Interviewer: How does a nanobody grip a site made largely of loops, where lysines and acidic groups sit among greasy side chains? That is the problem posed by this MaoC-like domain-containing protein from Bacillales.

The target is: MKYHEIMIDEKFKSASYTVTKEEIMEFASQFDPQYMHIDEEKAKQSMFKGIIASGLHTLCISFKLWTDMNILGEDIIAGTGVNNLKFTKPVYPEDTLYVTAEVIKKTDKTKSGEVTLLLTSYNYDDIQVLQAEISALVSK

The starting nanobody is: EVQLQASGGGLVQAGGSLRLSCAASRSISDFLIMGWYRQAPGKQRELVASINYNGYKNYPDSVKGRFAISRDNAENTVYLQMNSLKPEDTAVYYCNTLDADLEEFWGQGTQVTVSS

The predicted pose of the binder on its target:
């Protein structure tokens, strides 16, 4: 979709993604090596009672689910920001996630426009686990 | 302000079974995860079972295949079925919950004693 084809309040819903314990621990070992993400025995003793995903991993999954919808397609020029990122609930192994994206802001520019979407990630019980405002420059 | 009431402990011979109950003062559908811990004299408290809101369960190897956690949302109760009990399972058992605001709640302990 080009900048002028995108309307405020448009909503999109993704397919689903099931996260495994193996990929949680692999991601966190590289990018967020906190004990609740990589150490099963310490995670079991914690209030989480087991391994949970890094919030950064949930963000990566959420971007993948958004990108896979191919709404902007090749009309995307560049990502411009992630703002007001919140990790609202833990994500456990075998949780199935999906996202919604809602167009909340458009800023007209000379040769392009910036679009801001409210990205919200849910588990399959429709419990919100993440929310962020994502923005991108889009071709006219 | 969650109250958890654990019950069902007692004295049992080795090889026997017990079922622990943890009744909550509010809907257990509001909890992210619920679990059972135990503490024997002179030992650290250890997790023996957990169940999250999606039904994902976790057990340490020491009880796997012998213990089973379950929940009944209508009764606001979490159960621990303990089979093939051993003297090493003798401990005070505590139920514990984590709610959506990441607040942790503990029940009072119930004594389990397994005689040889």
């Amino acid at each position: 979709m080009k900048y002028h084809e995108i309307m405020i309040d448009e909503k999109f819903k993704s397919a689903s993604y099931t996260v495994t314990k193996e990929e949680i621990m692999e991601f966190a070992s590289q990018f967020d090596p906190q004990y609740m993400h990589i150490d099963e025995e310490k995670a079991k003793q914690s209030m989480f009672k087991g391994i949970i995903a890094s919030g950064l991993h949930t963000l990566c999954i959420s971007f993948k689910l958004w990108t896979d919808m191919n709404i902007l397609g090749e009309d995307i020029i560049a990502g411009t920001g992630v703002n007001n990122l919140k990790f609202t609930k833990p994500v456990y192994p075998e949780d199935t996630l999906y996202v919604t994206a809602e167009v909340i802001k458009k800023t007209d520019k000379t040769k392009s426009g910036e679009v801001t979407l409210l990205l919200t990630s849910y588990n399959y019980d429709d419990i919100q686990v993440l929310q962020a405002e994502i923005s991108a420059l889009v071709s006219k | 302000e969650v109250q958890l009431q654990a019950s069902g402990g007692g004295l049992v011979q080795a090889g026997g079974s017990l079922r622990l109950s943890c009744a909550a003062s509010r809907s257990i559908s509001d909890f992210l995860i619920m679990g059972w811990y135990r503490q024997a004299p002179g030992k650290q408290r250890e997790l023996v079972a957990s169940i999250n809101y999606n039904g994902y369960k976790n057990y340490p190897d020491s009880v796997k295949g012998r213990f089973a956690i379950s929940r009944d949302n209508a009764e606001n109760t979490v159960y621990l079925q303990m089979n093939s009990l051993k003297p090493e399972d003798t401990a005070v058992y505590y139920c514990n919950t984590l709610d959506a605001d990441l607040e942790e709640f503990w029940g009072q302990g119930t004594q389990v004693t397994v005689s040889s």

Designer: It has to cover nonpolar surface without leaving buried polar groups unpaired. Every structure and binding outcome here is computed, not measured. Numbering runs sequentially along each chain rather than following an antibody scheme.

Interviewer: The first step is L102V/E104Y in CDR3. Both original residues touch target M47, and L102 also reaches target P90. Is the pair likely to strengthen binding?

Designer: No, it probably weakens it greatly. No reliable bound structure emerges, so contacts can't explain the loss, and neither swap can be singled out.

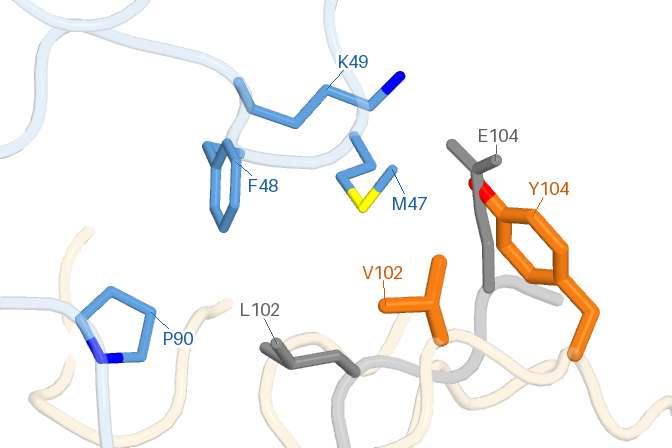
L102V/E104Y near target M47, F48, K49 and P90, with old side chains gray, new ones orange and target residues blue. In every panel, a dashed line is a polar contact in that particular model; the text goes by what most predictions agree on, which may be fewer bonds.

Interviewer: In CDR2, Y53 hydrogen-bonds to target D95 and N123 and rests against the latter. Does Y53H compromise recognition?

Designer: No, predicted recognition is essentially unaffected. Histidine keeps both bonds, which may be why. It also touches and bonds to target Y124, while binder N54 gains a bond to target E94's backbone, without evident benefit. The starting design remains the parent, our best so far.

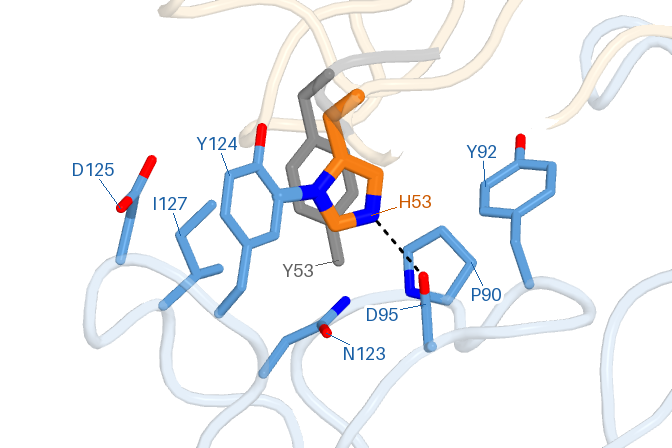
Y53H beside target D95, N123 and Y124.

Interviewer: I33 in CDR1 lies against target F48, K49 and Y92. If I33F were made, would binding suffer?

Designer: Yes, predicted binding would suffer badly. The nanobody can't be placed with confidence; perhaps the ring is too bulky for the space between those residues.

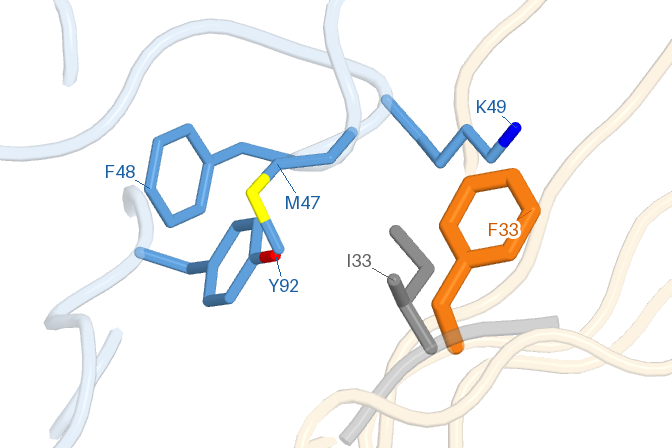
I33F among target F48, K49 and Y92.

Interviewer: Take I33V, at that same spot. Describe how it binds compared with the parent.

Designer: It is predicted to bind more tightly, and becomes the parent. Valine keeps target K49 and Y92 but gives up F48. Binder Y53 now leans on target D95, and binder N54 bonds to target P93's backbone. Trimming one carbon may let CDR2 settle closer.

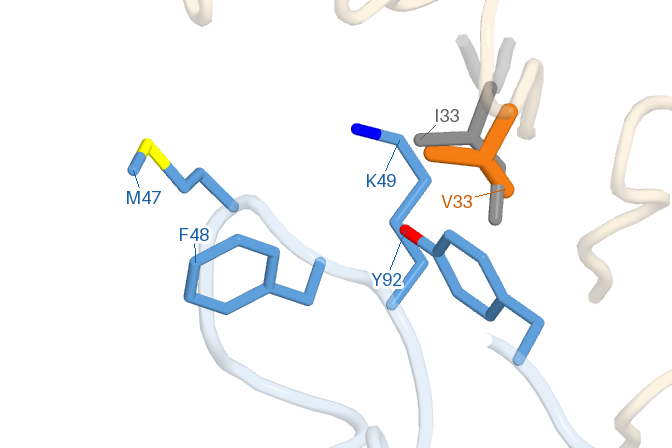
I33V among target F48, K49 and Y92.

Interviewer: In this parent, CDR3's E104 touches target M47 and forms a salt bridge with target K49. Hypothetically, would E104F make binding worse or better?

Designer: Much worse, by prediction, with no credible complex to inspect. Phenylalanine can't pair with the lysine's charge, and its bulk may add to the cost.

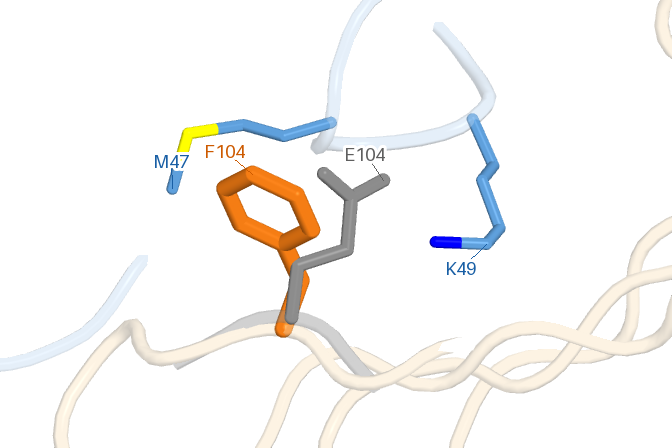
E104F beside target M47 and K49.

Interviewer: N52 in CDR2 contacts target Y92, while N96 in CDR3 touches and hydrogen-bonds to target K49. With N52F/N96W, is binding tightened or loosened?

Designer: Greatly loosened, by the look of the prediction, and the binding geometry is uncertain. Two large rings replacing small amides could crowd the interface, but their effects can't be separated.

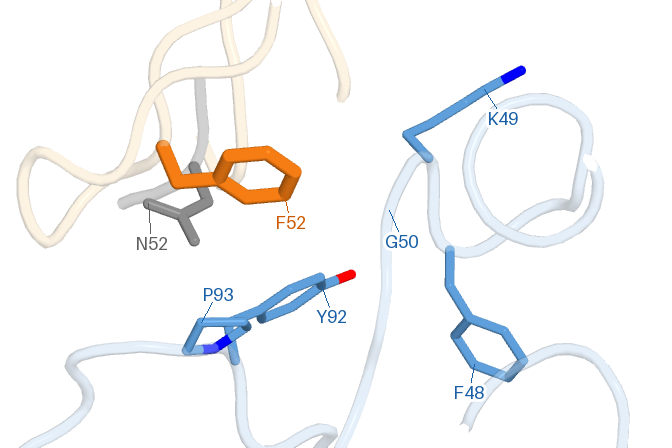
N52F near target K49, Y92 and P93.

Interviewer: N96E/L102W changes that same partner of target K49, plus the CDR3 leucine against target M47 and P90. Is it likely to strengthen binding?

Designer: No, it probably weakens it sharply, leaving no trustworthy arrangement. Glutamate near lysine sounds attractive, but burying a charge is costly unless the geometry fits. Equally, the tryptophan may simply be too large.

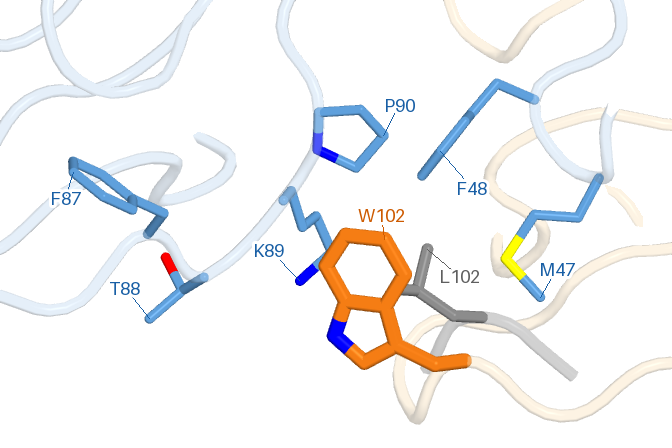
L102W near target M47, K89 and P90.

Interviewer: V33 in CDR1 sits against target K49 and Y92. Does V33Y compromise recognition?

Designer: Yes, predicted recognition is severely compromised, with no dependable placement. Both aromatic swaps here fare badly while valine beats isoleucine, which suggests a tight space.

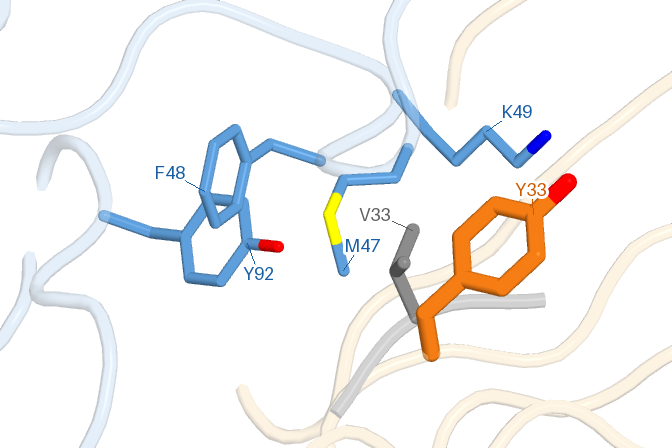
V33Y among target F48, K49 and Y92.

Interviewer: N54 in CDR2 hydrogen-bonds to target D95 and the P93 backbone; T97 in CDR3 only grazes target K49. Would binding suffer with N54M/T97E?

Designer: Yes, it is expected to suffer greatly, and the new contacts are unresolved. Methionine can't reproduce the amide's bonds, though the added glutamate could also be responsible.

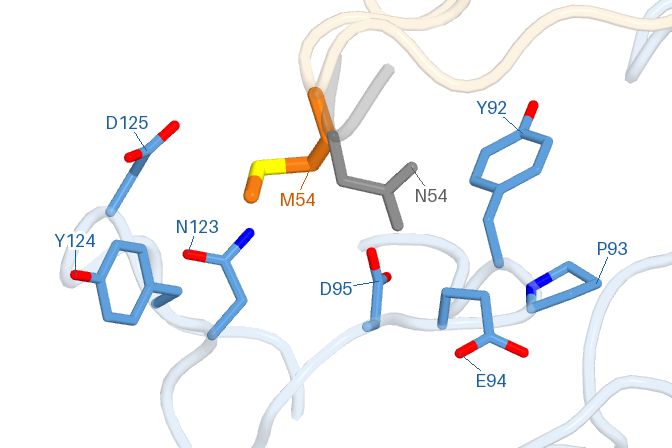
N54M near target P93, E94 and D95.

Interviewer: L32 in CDR1 rests on target P90, and Y56 in CDR2 covers target P93 and E94. How does L32K/Y56R bind compared with the parent?

Designer: Far more weakly, the prediction says, without a convincing bound structure. Prolines offer nonpolar faces that leucine and tyrosine plausibly cover better than flexible, charged side chains do. Either swap could carry the penalty.

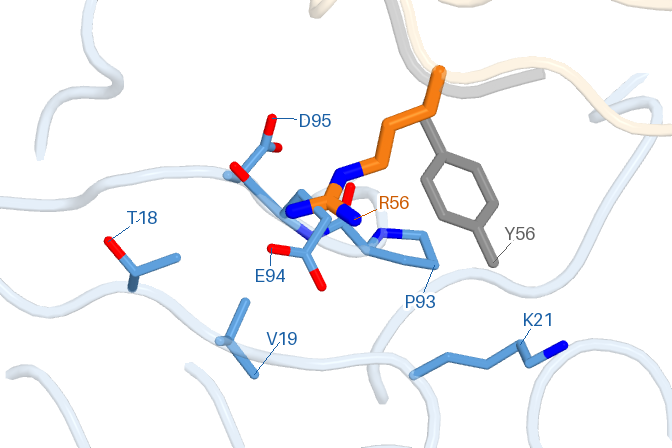
Y56R, laid onto the parent's pose, near target K21, P93 and E94.

Interviewer: Return to binder E104, with its contact on target M47 and salt bridge to K49. Would E104I make binding worse or better?

Designer: Worse, as modelled. Isoleucine still touches target M47, but the salt bridge is gone. Together with E104F, that suggests nonpolar contact can't substitute for the charge pairing.

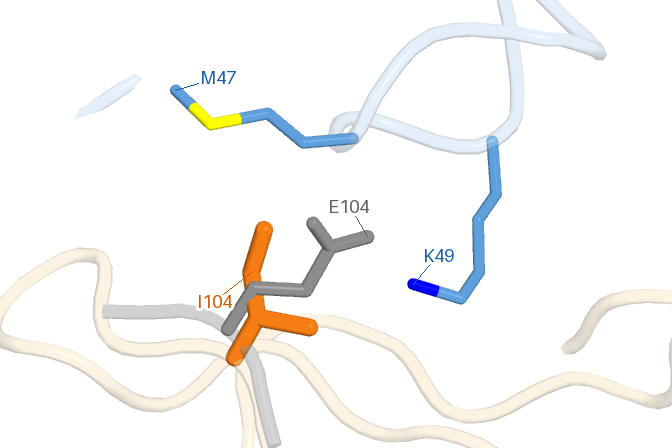
E104I beside target M47 and K49.

Interviewer: L32F enlarges the CDR1 residue lying on target P90. Is binding tightened or loosened?

Designer: Loosened, going by the prediction. Phenylalanine keeps target P90 and adds K89 and I127, but binder A100 loses its packing against K89. The ring may be intruding on CDR3, so one residue's extra contacts needn't help the whole interface.

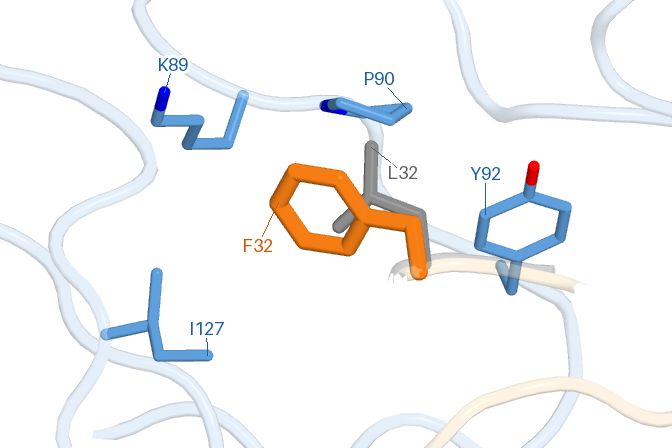
L32F near target K89, P90 and I127.

Interviewer: N54L, on its own, replaces the CDR2 amide bonded to target P93 and D95. Is it likely to strengthen binding?

Designer: No, it probably weakens it. Leucine touches target D95 but makes neither bond. Binder V33 also loses target Y92, and binder Y53 stops resting against target D95 and N123. The asparagine's bonds seem to help seat its neighbours.

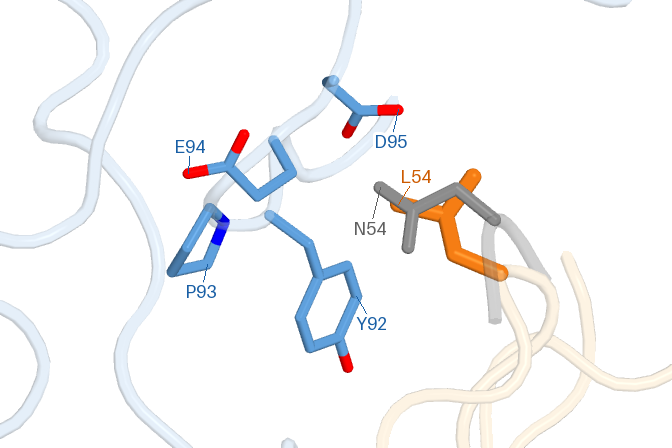
N54L near target Y92, P93 and D95.

Interviewer: Y53 in CDR2 touches and bonds to target D95 and N123. A100 in CDR3 touches target K89 and bonds to it through its own backbone. Does Y53H/A100L compromise recognition?

Designer: No, predicted recognition improves, and both swaps join the parent. Histidine bonds to target D95 and D125 while touching N123. Leucine keeps the backbone bond and shifts its packing to target I127, a good hydrophobic match. That may explain the gain, since Y53H alone is about neutral, but that comparison uses an earlier parent, so the credit stays with the pair.

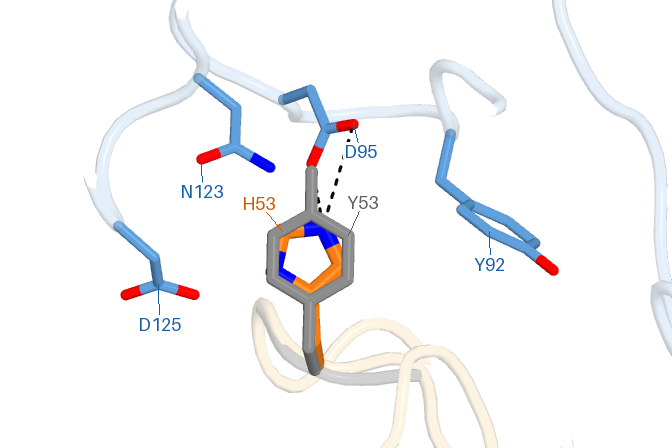
Y53H beside target D95, N123 and D125.

Interviewer: N58 in CDR2 lies against target K44. If N58T were made, would binding suffer?

Designer: No, it is expected to hold roughly steady. Threonine keeps that contact, which may be enough, although binder L47 loses its backbone bond to target Q45. The parent keeps N58.

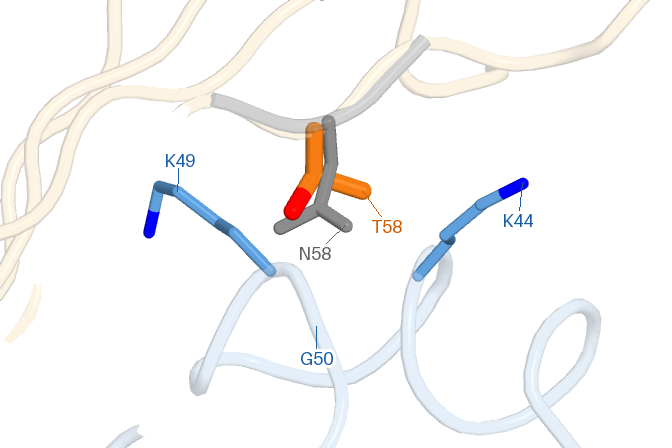
N58T near target K44, K49 and G50.

Interviewer: N52 in CDR2 rests against target Y92. Describe how N52T binds compared with the parent.

Designer: It is predicted to bind more tightly, and is kept. Threonine touches the same tyrosine, so the contacts don't explain the gain. Its compact, branched side chain might fit the ring better or steady the loop.

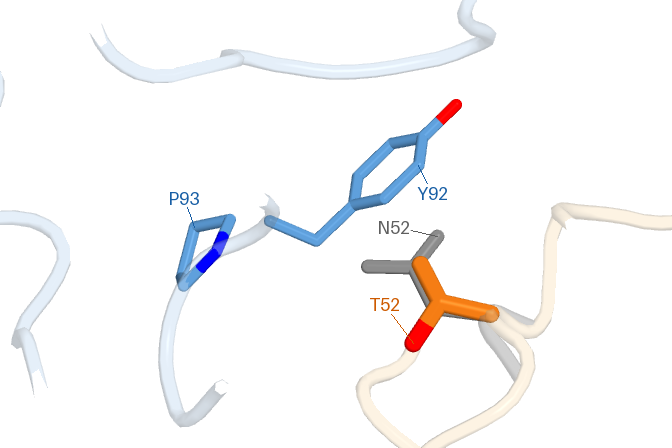
N52T beside target Y92 and P93.

Interviewer: Which design comes out best overall?

Designer: The one carrying I33V/N52T/Y53H/A100L. Its predicted binding is far better than the starting design's, though confidence in the modelled interface is moderate.

Its sequence is: EVQLQASGGGLVQAGGSLRLSCAASRSISDFLVMGWYRQAPGKQRELVASITHNGYKNYPDSVKGRFAISRDNAENTVYLQMNSLKPEDTAVYYCNTLDLDLEEFWGQGTQVTVSS

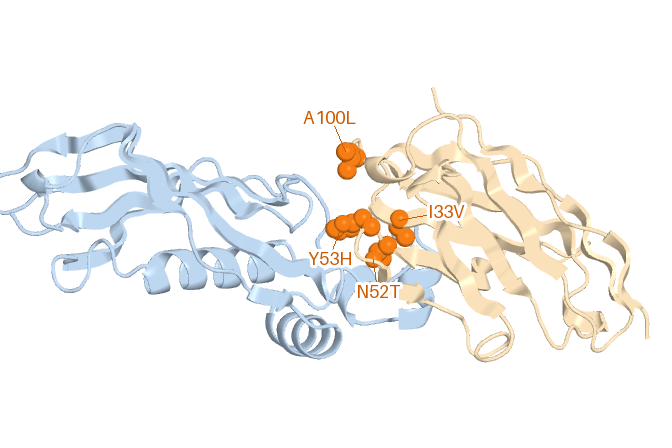
The whole final complex, with the target pale blue, the binder pale orange and the I33V/N52T/Y53H/A100L side chains as orange spheres.

Interviewer: So what does this target want from a binder?

Designer: The predictions favor surrounding target K49. Binder V33, Y37 and L47 lie against it, S50 and N58 bond to its backbone, N96 bonds to it, and E104 supplies the opposite charge. Of these, binder positions 37, 47 and 50 are never varied, so their importance is inferred from contacts alone.

In CDR2, they favor hydrogen-bonding side chains facing target D95: asparagine at 54, and histidine or tyrosine at 53. Threonine suits 52, against target Y92, while 58 accepts asparagine or threonine.

For nonpolar cover, the favored design relies largely on leucines: binder L32 and L102 on target P90, binder L98 on target M47 and F48, and binder L100, introduced with H53, on target I127. Binder Y56 covers target P93.

The predictions disfavor aromatic rings at binder positions 32 and 33, and hydrophobic replacements at 54 and 104. Bulk at 52, 96 or 102 and new charges at 32, 56, 96 or 97 deserve caution, though that evidence comes only from paired swaps. Overall, they favor modestly sized side chains that fit closely and preserve the polar pairings.